Editing a minibinder against a viral HTH domain protein

The target was a TFIIEalpha/SarR/Rpc3 HTH domain-containing protein from a viral metagenome.

Target sequence: MPILAKHFFGINIADNHTIEQIVLDTLINNSCFNKNELAEQFNIKHPKLEQTLTHLASFGLIKCSKERCCIDENYLSSLSEKLKKMAG

Starting binder sequence: SMEKVLGNLLKPFVLTIIDIHKFFAKQPKTPDAERAKREATAIFLAAWERMLAVIDKLRKGEISRKEAERLVAGINEEMGRELKKAISEYLARQ

Co-folded model of the target and the binder:
Amino acid sequence: MPILAKHFFGINIADNHTIEQIVLDTLINNSCFNKNELAEQFNIKHPKLEQTLTHLASFGLIKCSKERCCIDENYLSSLSEKLKKMAG
Amino acid sequence: SMEKVLGNLLKPFVLTIIDIHKFFAKQPKTPDAERAKREATAIFLAAWERMLAVIDKLRKGEISRKEAERLVAGINEEMGRELKKAISEYLARQ
């Protein structure tokens, strides 16, 4: 567990990672998922799932269509480019 | 599989950058908050670049999976300490 999530977040600076962890674990195991199926399987409210997917897509980790999301094949370089812009 | 190994190595870093983004989205739009966000992002980027170098060595077979896991865990712990310090100092100024 990242130290930021454990001790730093004990002073309530960030939300739980439950939905983020579900999405990331799914992509690690399957590369793609159907949005409605994932939401139903884990009882995730659709607005919250879309918020999480939007954040992950903004970092270049995934590509989403209306119905499904898949890991971005170039996710390492995409995130590196985004981070350089954010730091600069 | 190699892709699963890489995914598991990356997961803590992805969670960390999400947390940094969420934390600063809740902060006022002040010069101090902007500076703290840039500092936190730079700390993350430095750790990210070190992790990518470890992944590159792992893909090339220059280090084992266990050595890569050890190195990445160390990078993550150092990053976490630096982030905790930077954000705690920012919060103390608020």
């Amino acid at each position: 567990m990242p130290i930021l999530a454990k001790h730093f977040f004990g002073i309530n600076i960030a939300d739980n990672h439950t939905i983020e962890q579900i999405v990331l674990d799914t992509l690690i195991n399957n590369s793609c998922f159907n949005k409605n199926e994932l939401a139903e399987q884990f009882n995730i409210k659709h607005p919250k799932l879309e918020q999480t997917l939007t954040h992950l897509a903004s970092f270049g980790l995934i590509k989403c269509s209306k119905e499904r999301c898949c890991i971005d094949e170039n996710y390492l370089s995409s995130l590196s480019e985004k981070l350089k812009k954010m730091a600069g | 599989s190699m892709e699963k190994v890489l995914g598991n190595l990356l997961k803590p870093f992805v969670l960390t950058i999400i947390d940094i983004h969420k934390f600063f989205a809740k902060q006022p739009k002040t010069p101090d908050a902007e500076r703290a966000k840039r500092e936190a992002t730079a700390i993350f980027l430095a750790a990210w670049e070190r992790m990518l170098a470890v992944i590159d060595k792992l893909r090339k077979g220059e280090i084992s999976r266990k050595e890569a896991e050890r190195l990445v865990a160390g990078i993550n712990e150092e990053m976490g300490r630096e982030l905790k310090k930077a954000i705690s100092e920012y919060l103390a100024r608020q």

None of these binders was made or assayed, and every structure and outcome is a prediction.

The first round made the edit F23Y in helix 1 of the starting design, where the binder's Phe23 rested against the target's Ile13. The variant ranked about the same, so the starting design remained the reference, the best design so far and the basis for the next edit. Tyr23 touched the target's Leu4 instead, suggesting that the ring could find another nonpolar partner and gained nothing from a hydroxyl.

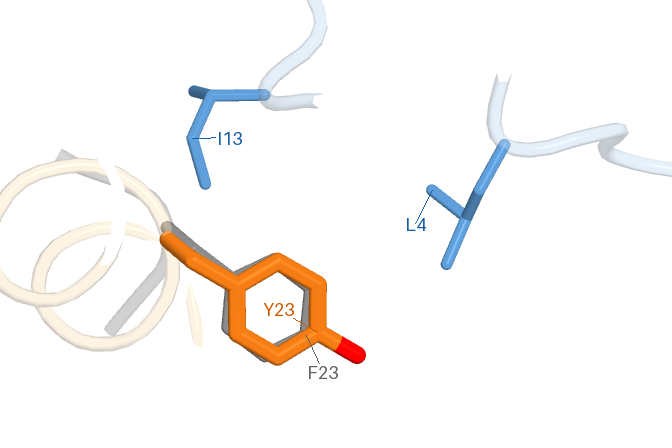
F23Y is shown with the old side chain in gray, the new one in orange, and the target's Leu4 and Ile13 in blue. Dashes in these pictures mark polar contacts in a single prediction; only those that persist from model to model count as bonds in the text.

Round 2 tried I18K in the same helix, replacing an isoleucine that packed against the target's Leu56. This was computed to be strongly unfavorable. The binder could no longer be placed reliably on the target, so there were no new contacts to read. A charged amine was probably a poor substitute for a branched hydrocarbon beside leucine.

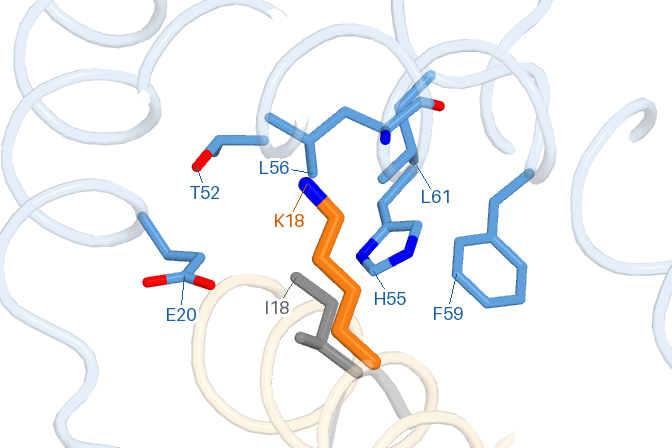
I18K is overlaid on the reference pose, near the target's Glu20, His55, Leu56 and Phe59.

Round 3 combined E49P/G80Y. The binder's Glu49, in helix 2, grazed the target's Lys84, and its Gly80, in helix 3, grazed the target's Ile3. The pair ranked far worse and gave no dependable model of the complex. Proline interrupts a helix's backbone hydrogen bonds, and tyrosine needs much more room than glycine, so either could have been responsible.

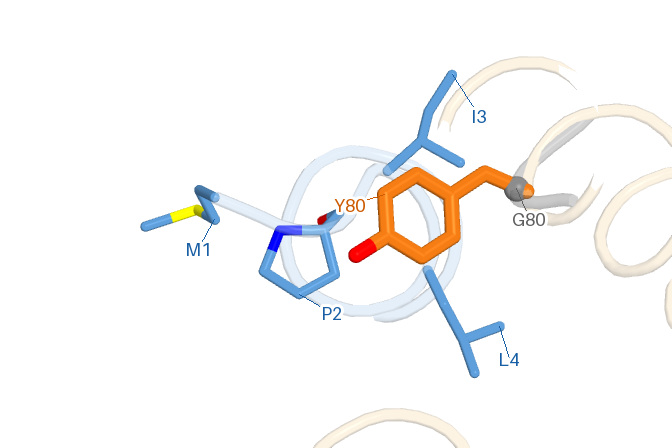
G80Y is overlaid on the reference pose, beside the target's Met1, Pro2, Ile3 and Leu4.

In round 4, I18A/R81K changed the binder's contact with target Leu56 again, along with a helix 3 arginine that had no consistent partner on the target. The edits were predicted to destabilize the complex greatly, and the binder's placement became uncertain. Lost packing at position 18 seemed the likelier cause, since lysine had also fared badly there, although the two edits were not separated.

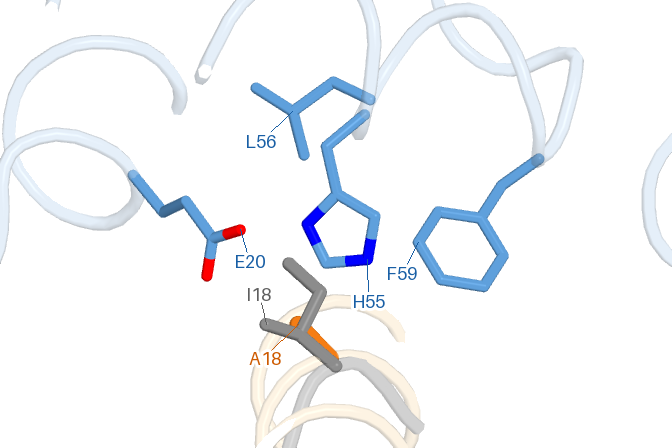
I18A appears with the target's Glu20, His55, Leu56 and Phe59.

Round 5 made K11R in helix 1. The binder's Lys11 lay against the target's Leu24 and formed a salt bridge with its Asp25. Arginine ranked far worse, leaving no trustworthy arrangement to inspect. Because the charge was preserved, the site may depend on lysine's particular reach and compact tip. An edit that looks conservative in sequence can still be a large change in shape.

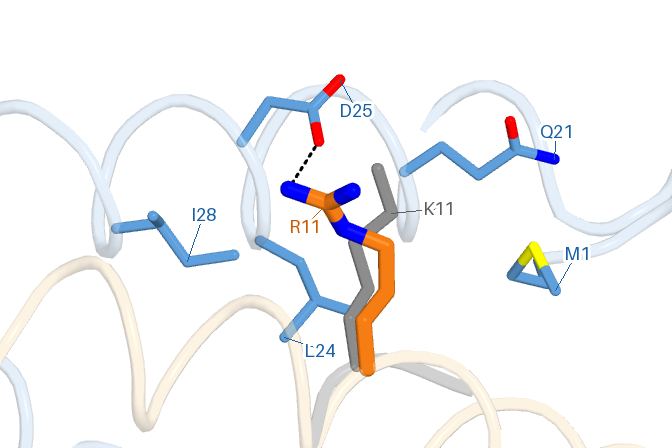
K11R is shown among the target's Gln21, Leu24, Asp25 and Ile28.

Round 6 introduced E49W, at the helix 2 glutamate that only just reached the target's Lys84. It was computed to be highly unfavorable, with no well-defined binding position. So faint an original contact does not explain the result, though glutamate may have suited the binder's own helix better than tryptophan or proline did.

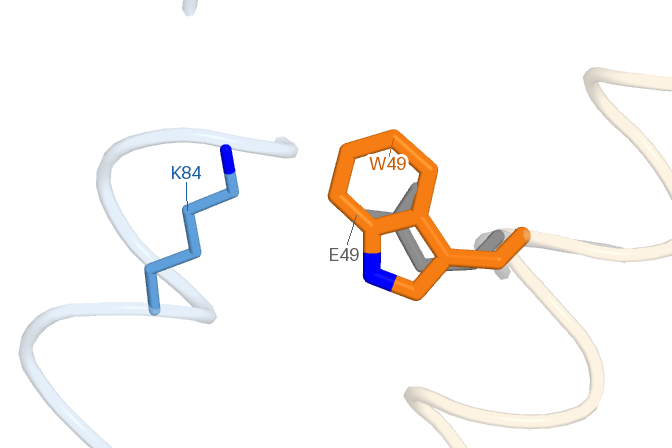
E49W appears beside the target's Lys84.

In round 7, L10I altered a helix 1 leucine that touched the target's Tyr75 and Leu76. The variant ranked better and became the reference. Ile10 kept the contact with Tyr75 but lost the one with Leu76, so the contacts alone do not account for the gain. Isoleucine branches closer to the backbone, which may have fitted the tyrosine ring more neatly.

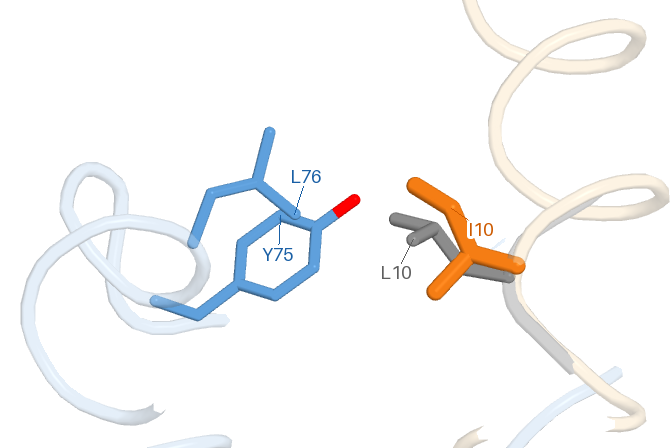
L10I is shown with the target's Tyr75 and Leu76.

Round 8 exchanged two helix 2 residues through L45W/W48L. The binder's Leu45 met the target's Leu83 and Lys84, while its Trp48 lay across the target's Leu76, Leu79, Ser80 and Leu83 and hydrogen-bonded to that serine. The exchange was predicted to destabilize the complex severely, and no reliable pose emerged. The composition was unchanged, so the location of the bulk evidently mattered: tryptophan may have crowded position 45, or leucine may have underfilled position 48.

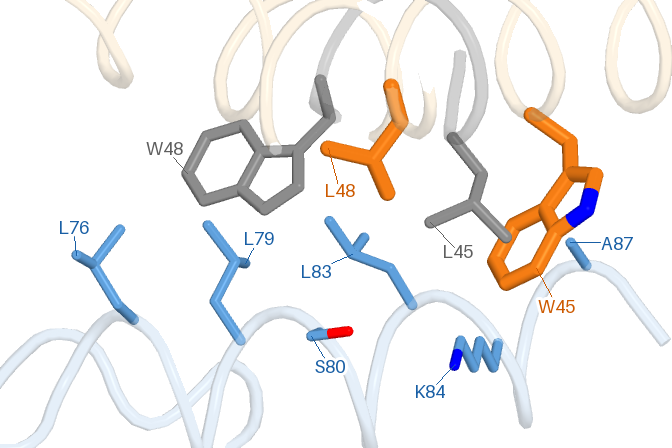
L45W/W48L appears with the target's Leu76, Leu79, Ser80, Leu83 and Lys84.

Round 9 stayed on helix 2 with T41L/L45A. The binder's Thr41 touched the target's Leu83, Met86 and Ala87, one turn from Leu45 and its contacts with target Leu83 and Lys84. This variant ranked far worse and could not be positioned with confidence. Alanine may have been too short to reach the target helix, but its effect could not be separated from that of Leu41.

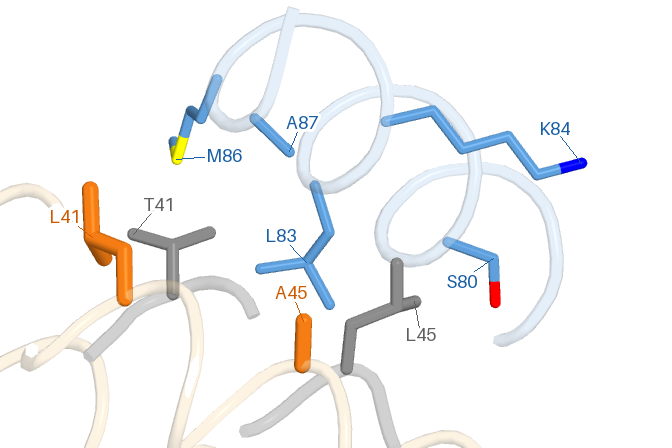
T41L/L45A is shown beside the target's Leu83, Lys84, Met86 and Ala87.

Round 10 tested L6V/T41Y, changing a helix 1 leucine with no lasting target contact and the same threonine beside target Leu83, Met86 and Ala87. The pair was computed to be favorable, and both edits were carried forward. Val6 brushed the target's Tyr75, Tyr41 packed against its Met86 and Ala87, and the binder's Ile87 picked up target Phe9. A broad ring covering the end of the target helix could explain the gain, though neither edit was tried alone.

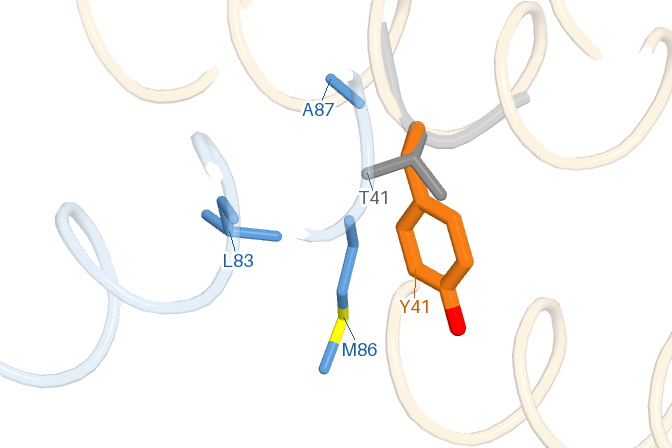
T41Y appears with the target's Leu83, Met86 and Ala87.

In round 11, I17L replaced a helix 1 isoleucine lying against the target's Phe59 and Leu83. The edit was predicted to stabilize the complex and joined the reference. Leu17 touched the target's Phe59 and Leu79, while the contact between binder Ile87 and target Phe9 disappeared. Leucine's more distant branch probably suited this hydrophobic patch, and its greater tendency to form helices may have helped. Position 10 had preferred the opposite swap, so the choice between these isomers depended on the site.

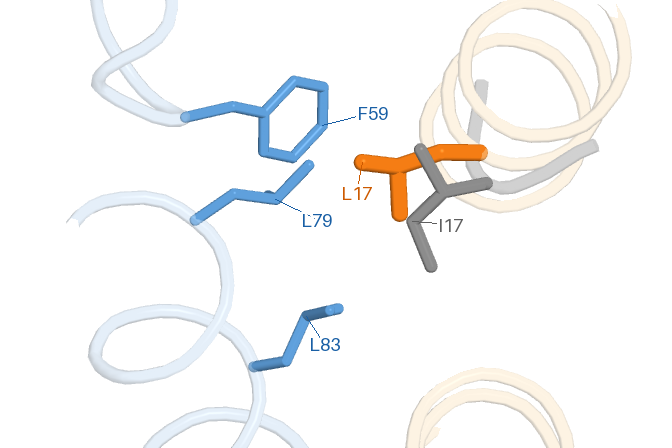
I17L is shown among the target's Phe59, Leu79 and Leu83.

Round 12 paired H21N/F44A. In helix 1, His21 leaned on the target's His55 and Phe59, and in helix 2, Phe44 met the target's Leu83. The design ranked better and became the reference with both edits. Asn21 hydrogen-bonded to target His55, whereas Ala44 scarcely reached target Leu83. The binder's Phe13 now packed against the target's Leu79 and Leu83, and binder Lys22 gained a salt bridge to target Asp15. The new hydrogen bond may have helped, or removing one phenylalanine may have let another settle into the interface.

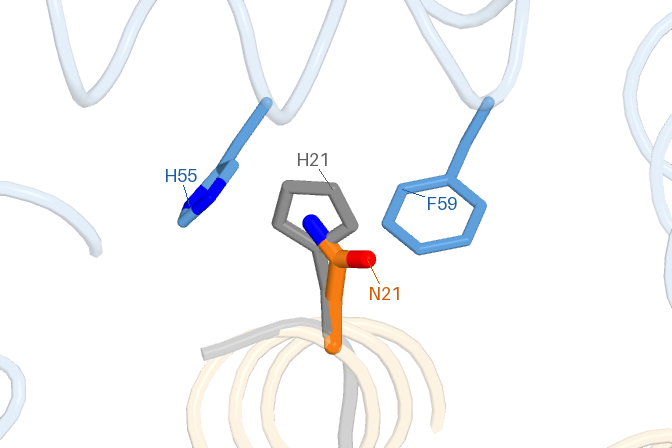
H21N appears beside the target's His55 and Phe59.

Round 13 made L15W/W48H. The binder's Leu15, in helix 1, touched the target's His17, Gln21 and Leu24, and Trp48 still covered the target's leucines around Ser80. Together the edits were computed to be very unfavorable. Trp15 left target Leu24 and reached target Met1 and Pro2. His48 kept the serine hydrogen bond but traded packing on target Leu76 for a hydrogen bond to its backbone. Contacts shifted along helix 1, and the salt bridge to target Asp15 was lost. The larger residue may have displaced that helix, or histidine may have been too polar for a leucine-rich surface.

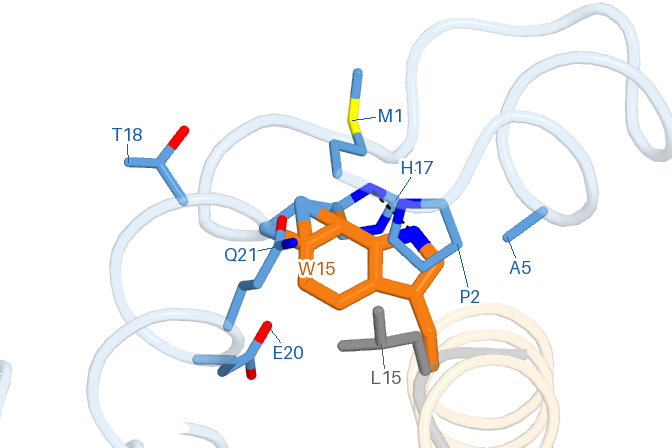
L15W is shown with the target's Met1, Pro2, His17 and Gln21.

In round 14, R38K changed a helix 2 arginine that touched the target's last residues, Ala87 and Gly88. The ranking was essentially unchanged, and the reference stood. Lys38 kept only the Ala87 contact, suggesting that reaching the terminal glycine mattered little.

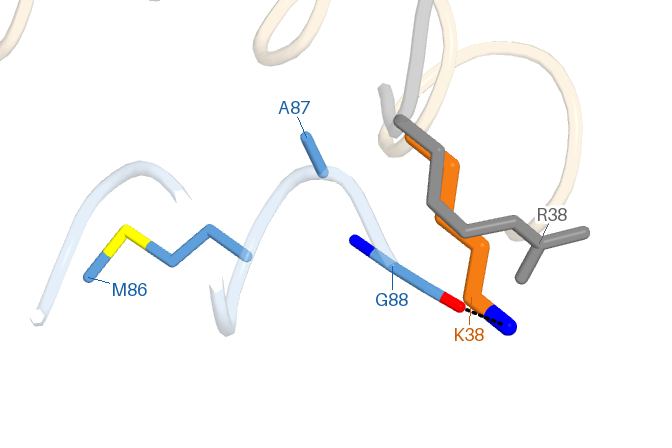
R38K appears near the target's Met86, Ala87 and Gly88.

Round 15 tried W48F, at the tryptophan that spanned the target's Leu76, Leu79 and Leu83 and hydrogen-bonded to its Ser80. The edit was computed to be about neutral and was not kept. Phe48 packed against all the same residues without the hydrogen bond. Elsewhere, target Phe59 exchanged binder Tyr41 for Asn21 as a partner, and binder Ile18 met target His55. Position 48 apparently needed a broad nonpolar ring more than a bond to serine.

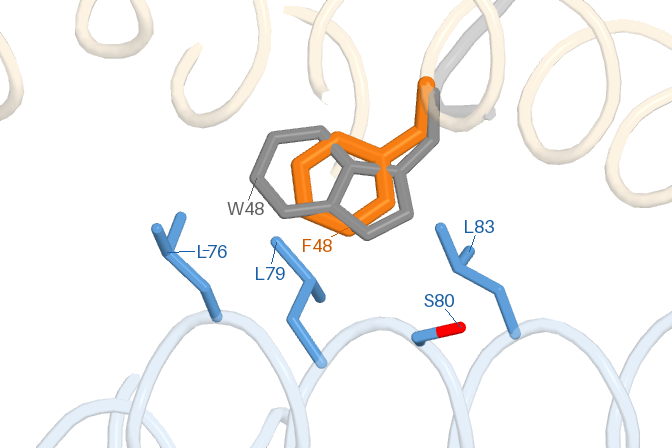
W48F is shown against the target's Leu76, Leu79, Ser80 and Leu83.

Round 16 combined K11L/L45F, editing the lysine that touched target Leu24 and paired with target Asp25, and the leucine beside target Leu83 and Lys84. The variant ranked far worse. Both new side chains kept the old packing partners, but Leu11 could not form the salt bridge. Among other shifts, the binder's Lys4 and Asn8 lost contact with target Ile28. The missing charge pair was the likeliest cause, although Phe45 could have contributed.

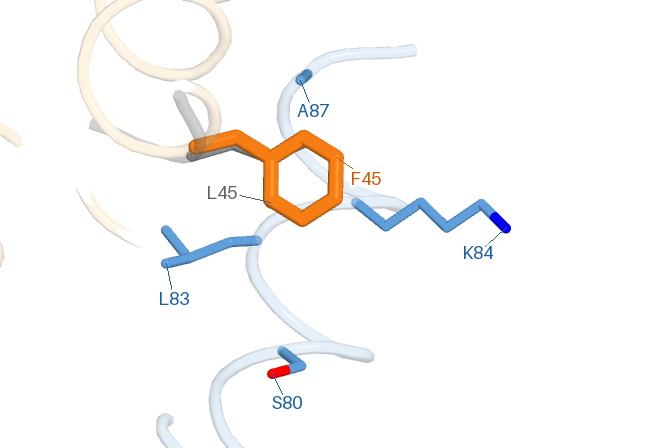
L45F appears with the target's Ser80, Leu83, Lys84 and Ala87.

Round 17 returned with R38H to the arginine beside the target's Ala87 and Gly88. It ranked roughly level with the reference and was set aside. His38 touched target Ala87 and hydrogen-bonded to the backbone of target Met86, while binder Asp19 gained a contact with target Phe9. At the edge of an interface, such a hydrogen bond may simply replace one with water.

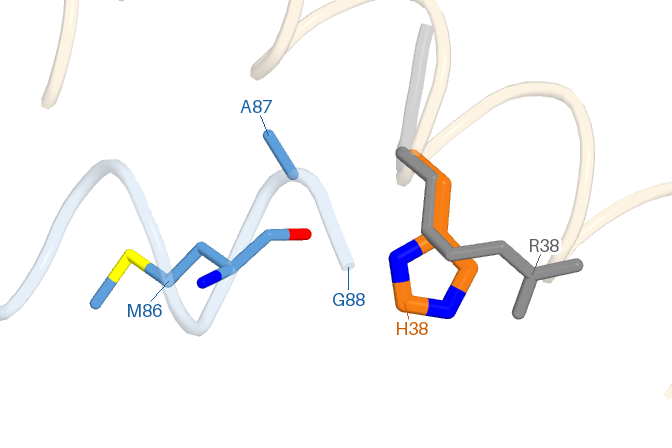
R38H is shown beside the target's Met86, Ala87 and Gly88.

In round 18, L15M/Y41L changed the leucine on the target's His17, Gln21 and Leu24, and the tyrosine that by then touched its Phe59, Leu83, Met86 and Ala87. Predicted stability hardly moved, and neither edit was retained. Met15 met the target's His17 and Glu20, and Leu41 kept the tyrosine's partners except Phe59. The binder's Lys22 lost target Asp15 and His55, while its Val6 and Ile18 gained packing. Both sites seemed to accept other hydrophobic residues, unless opposing effects cancelled. This also pointed toward Ala45 as the trouble in round 9.

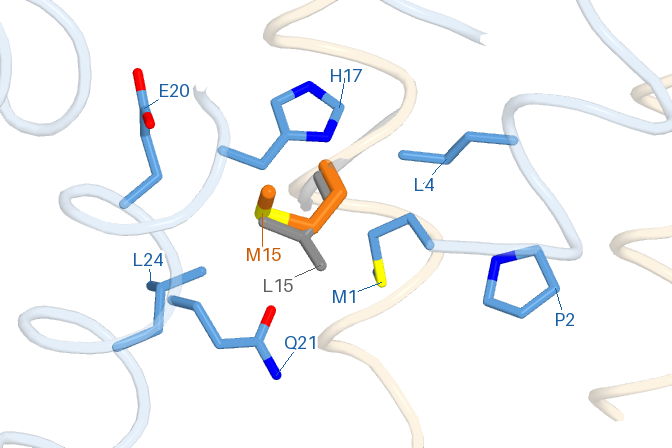
L15M appears among the target's His17, Glu20, Gln21 and Leu24.

Round 19 made L45F/L83Y. The binder's Leu45 lay against the target's Leu83 and Lys84, and the binder's own Leu83, in helix 3, touched target Phe8. The pair ranked about the same, leaving the reference in place. Phe45 preserved the leucine's contacts, Tyr83 had no regular target partner, and the binder's Lys84 also left target Phe8. That loop contact therefore seemed dispensable, and the tolerance of Phe45 strengthened the case against Leu11 in round 16.

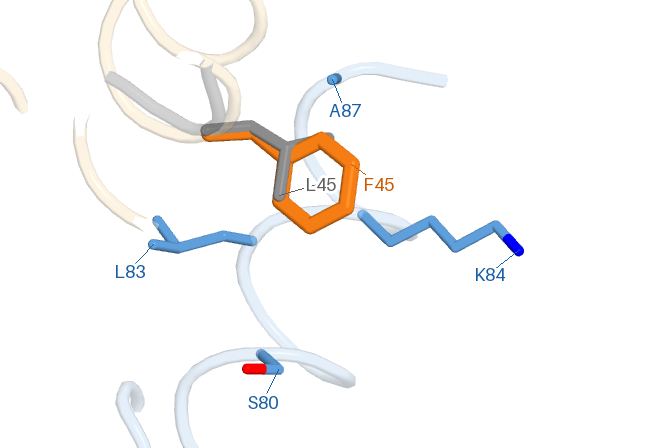
L45F is shown next to the target's Ser80, Leu83, Lys84 and Ala87.

The best design overall was the reference established in round 12, carrying L6V/L10I/I17L/H21N/T41Y/F44A. It ranked far better than the start, and its interface was predicted with confidence.

Final binder sequence: SMEKVVGNLIKPFVLTLIDINKFFAKQPKTPDAERAKREAYAIALAAWERMLAVIDKLRKGEISRKEAERLVAGINEEMGRELKKAISEYLARQ

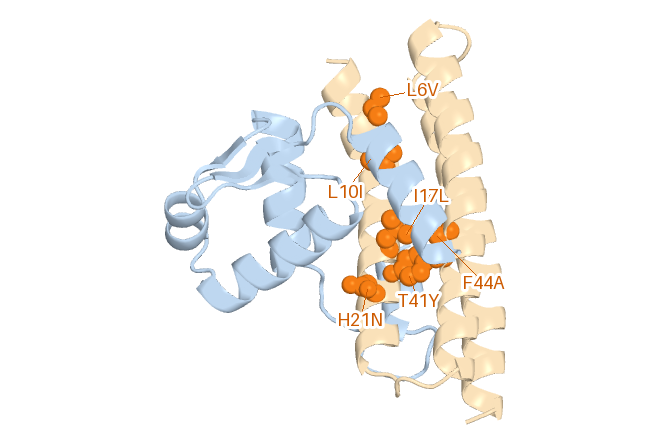
The whole final complex is shown with the target in pale blue, the binder in pale orange, and side chains that differ from the start as orange spheres.

For this target, the predictions favored a closely fitted hydrophobic surface on binder helices 1 and 2. On helix 1, that meant isoleucine at position 10 against target Tyr75, leucine at 17 against target Phe59 and Leu79, and isoleucine retained at 18. On helix 2, it meant tryptophan or phenylalanine at 48 across the target's leucine-rich helix, leucine or phenylalanine at 45, and tyrosine or leucine at 41, although the evidence for the last two positions came from paired edits.

Among polar contacts, the predictions favored keeping lysine at binder position 11, opposite target Asp25. They also favored asparagine at 21, bonded to target His55, when accompanied by alanine at 44. Binder positions 23 and 38 accepted the alternatives tried without benefit. The edits to avoid were lysine at 18, arginine at 11 and tryptophan at 49. Paired edits also cautioned against alanine at 18 or 45, removing the charge at 11, tryptophan at 15 or 45, leucine or histidine at 48, and proline at 49 together with tyrosine at 80.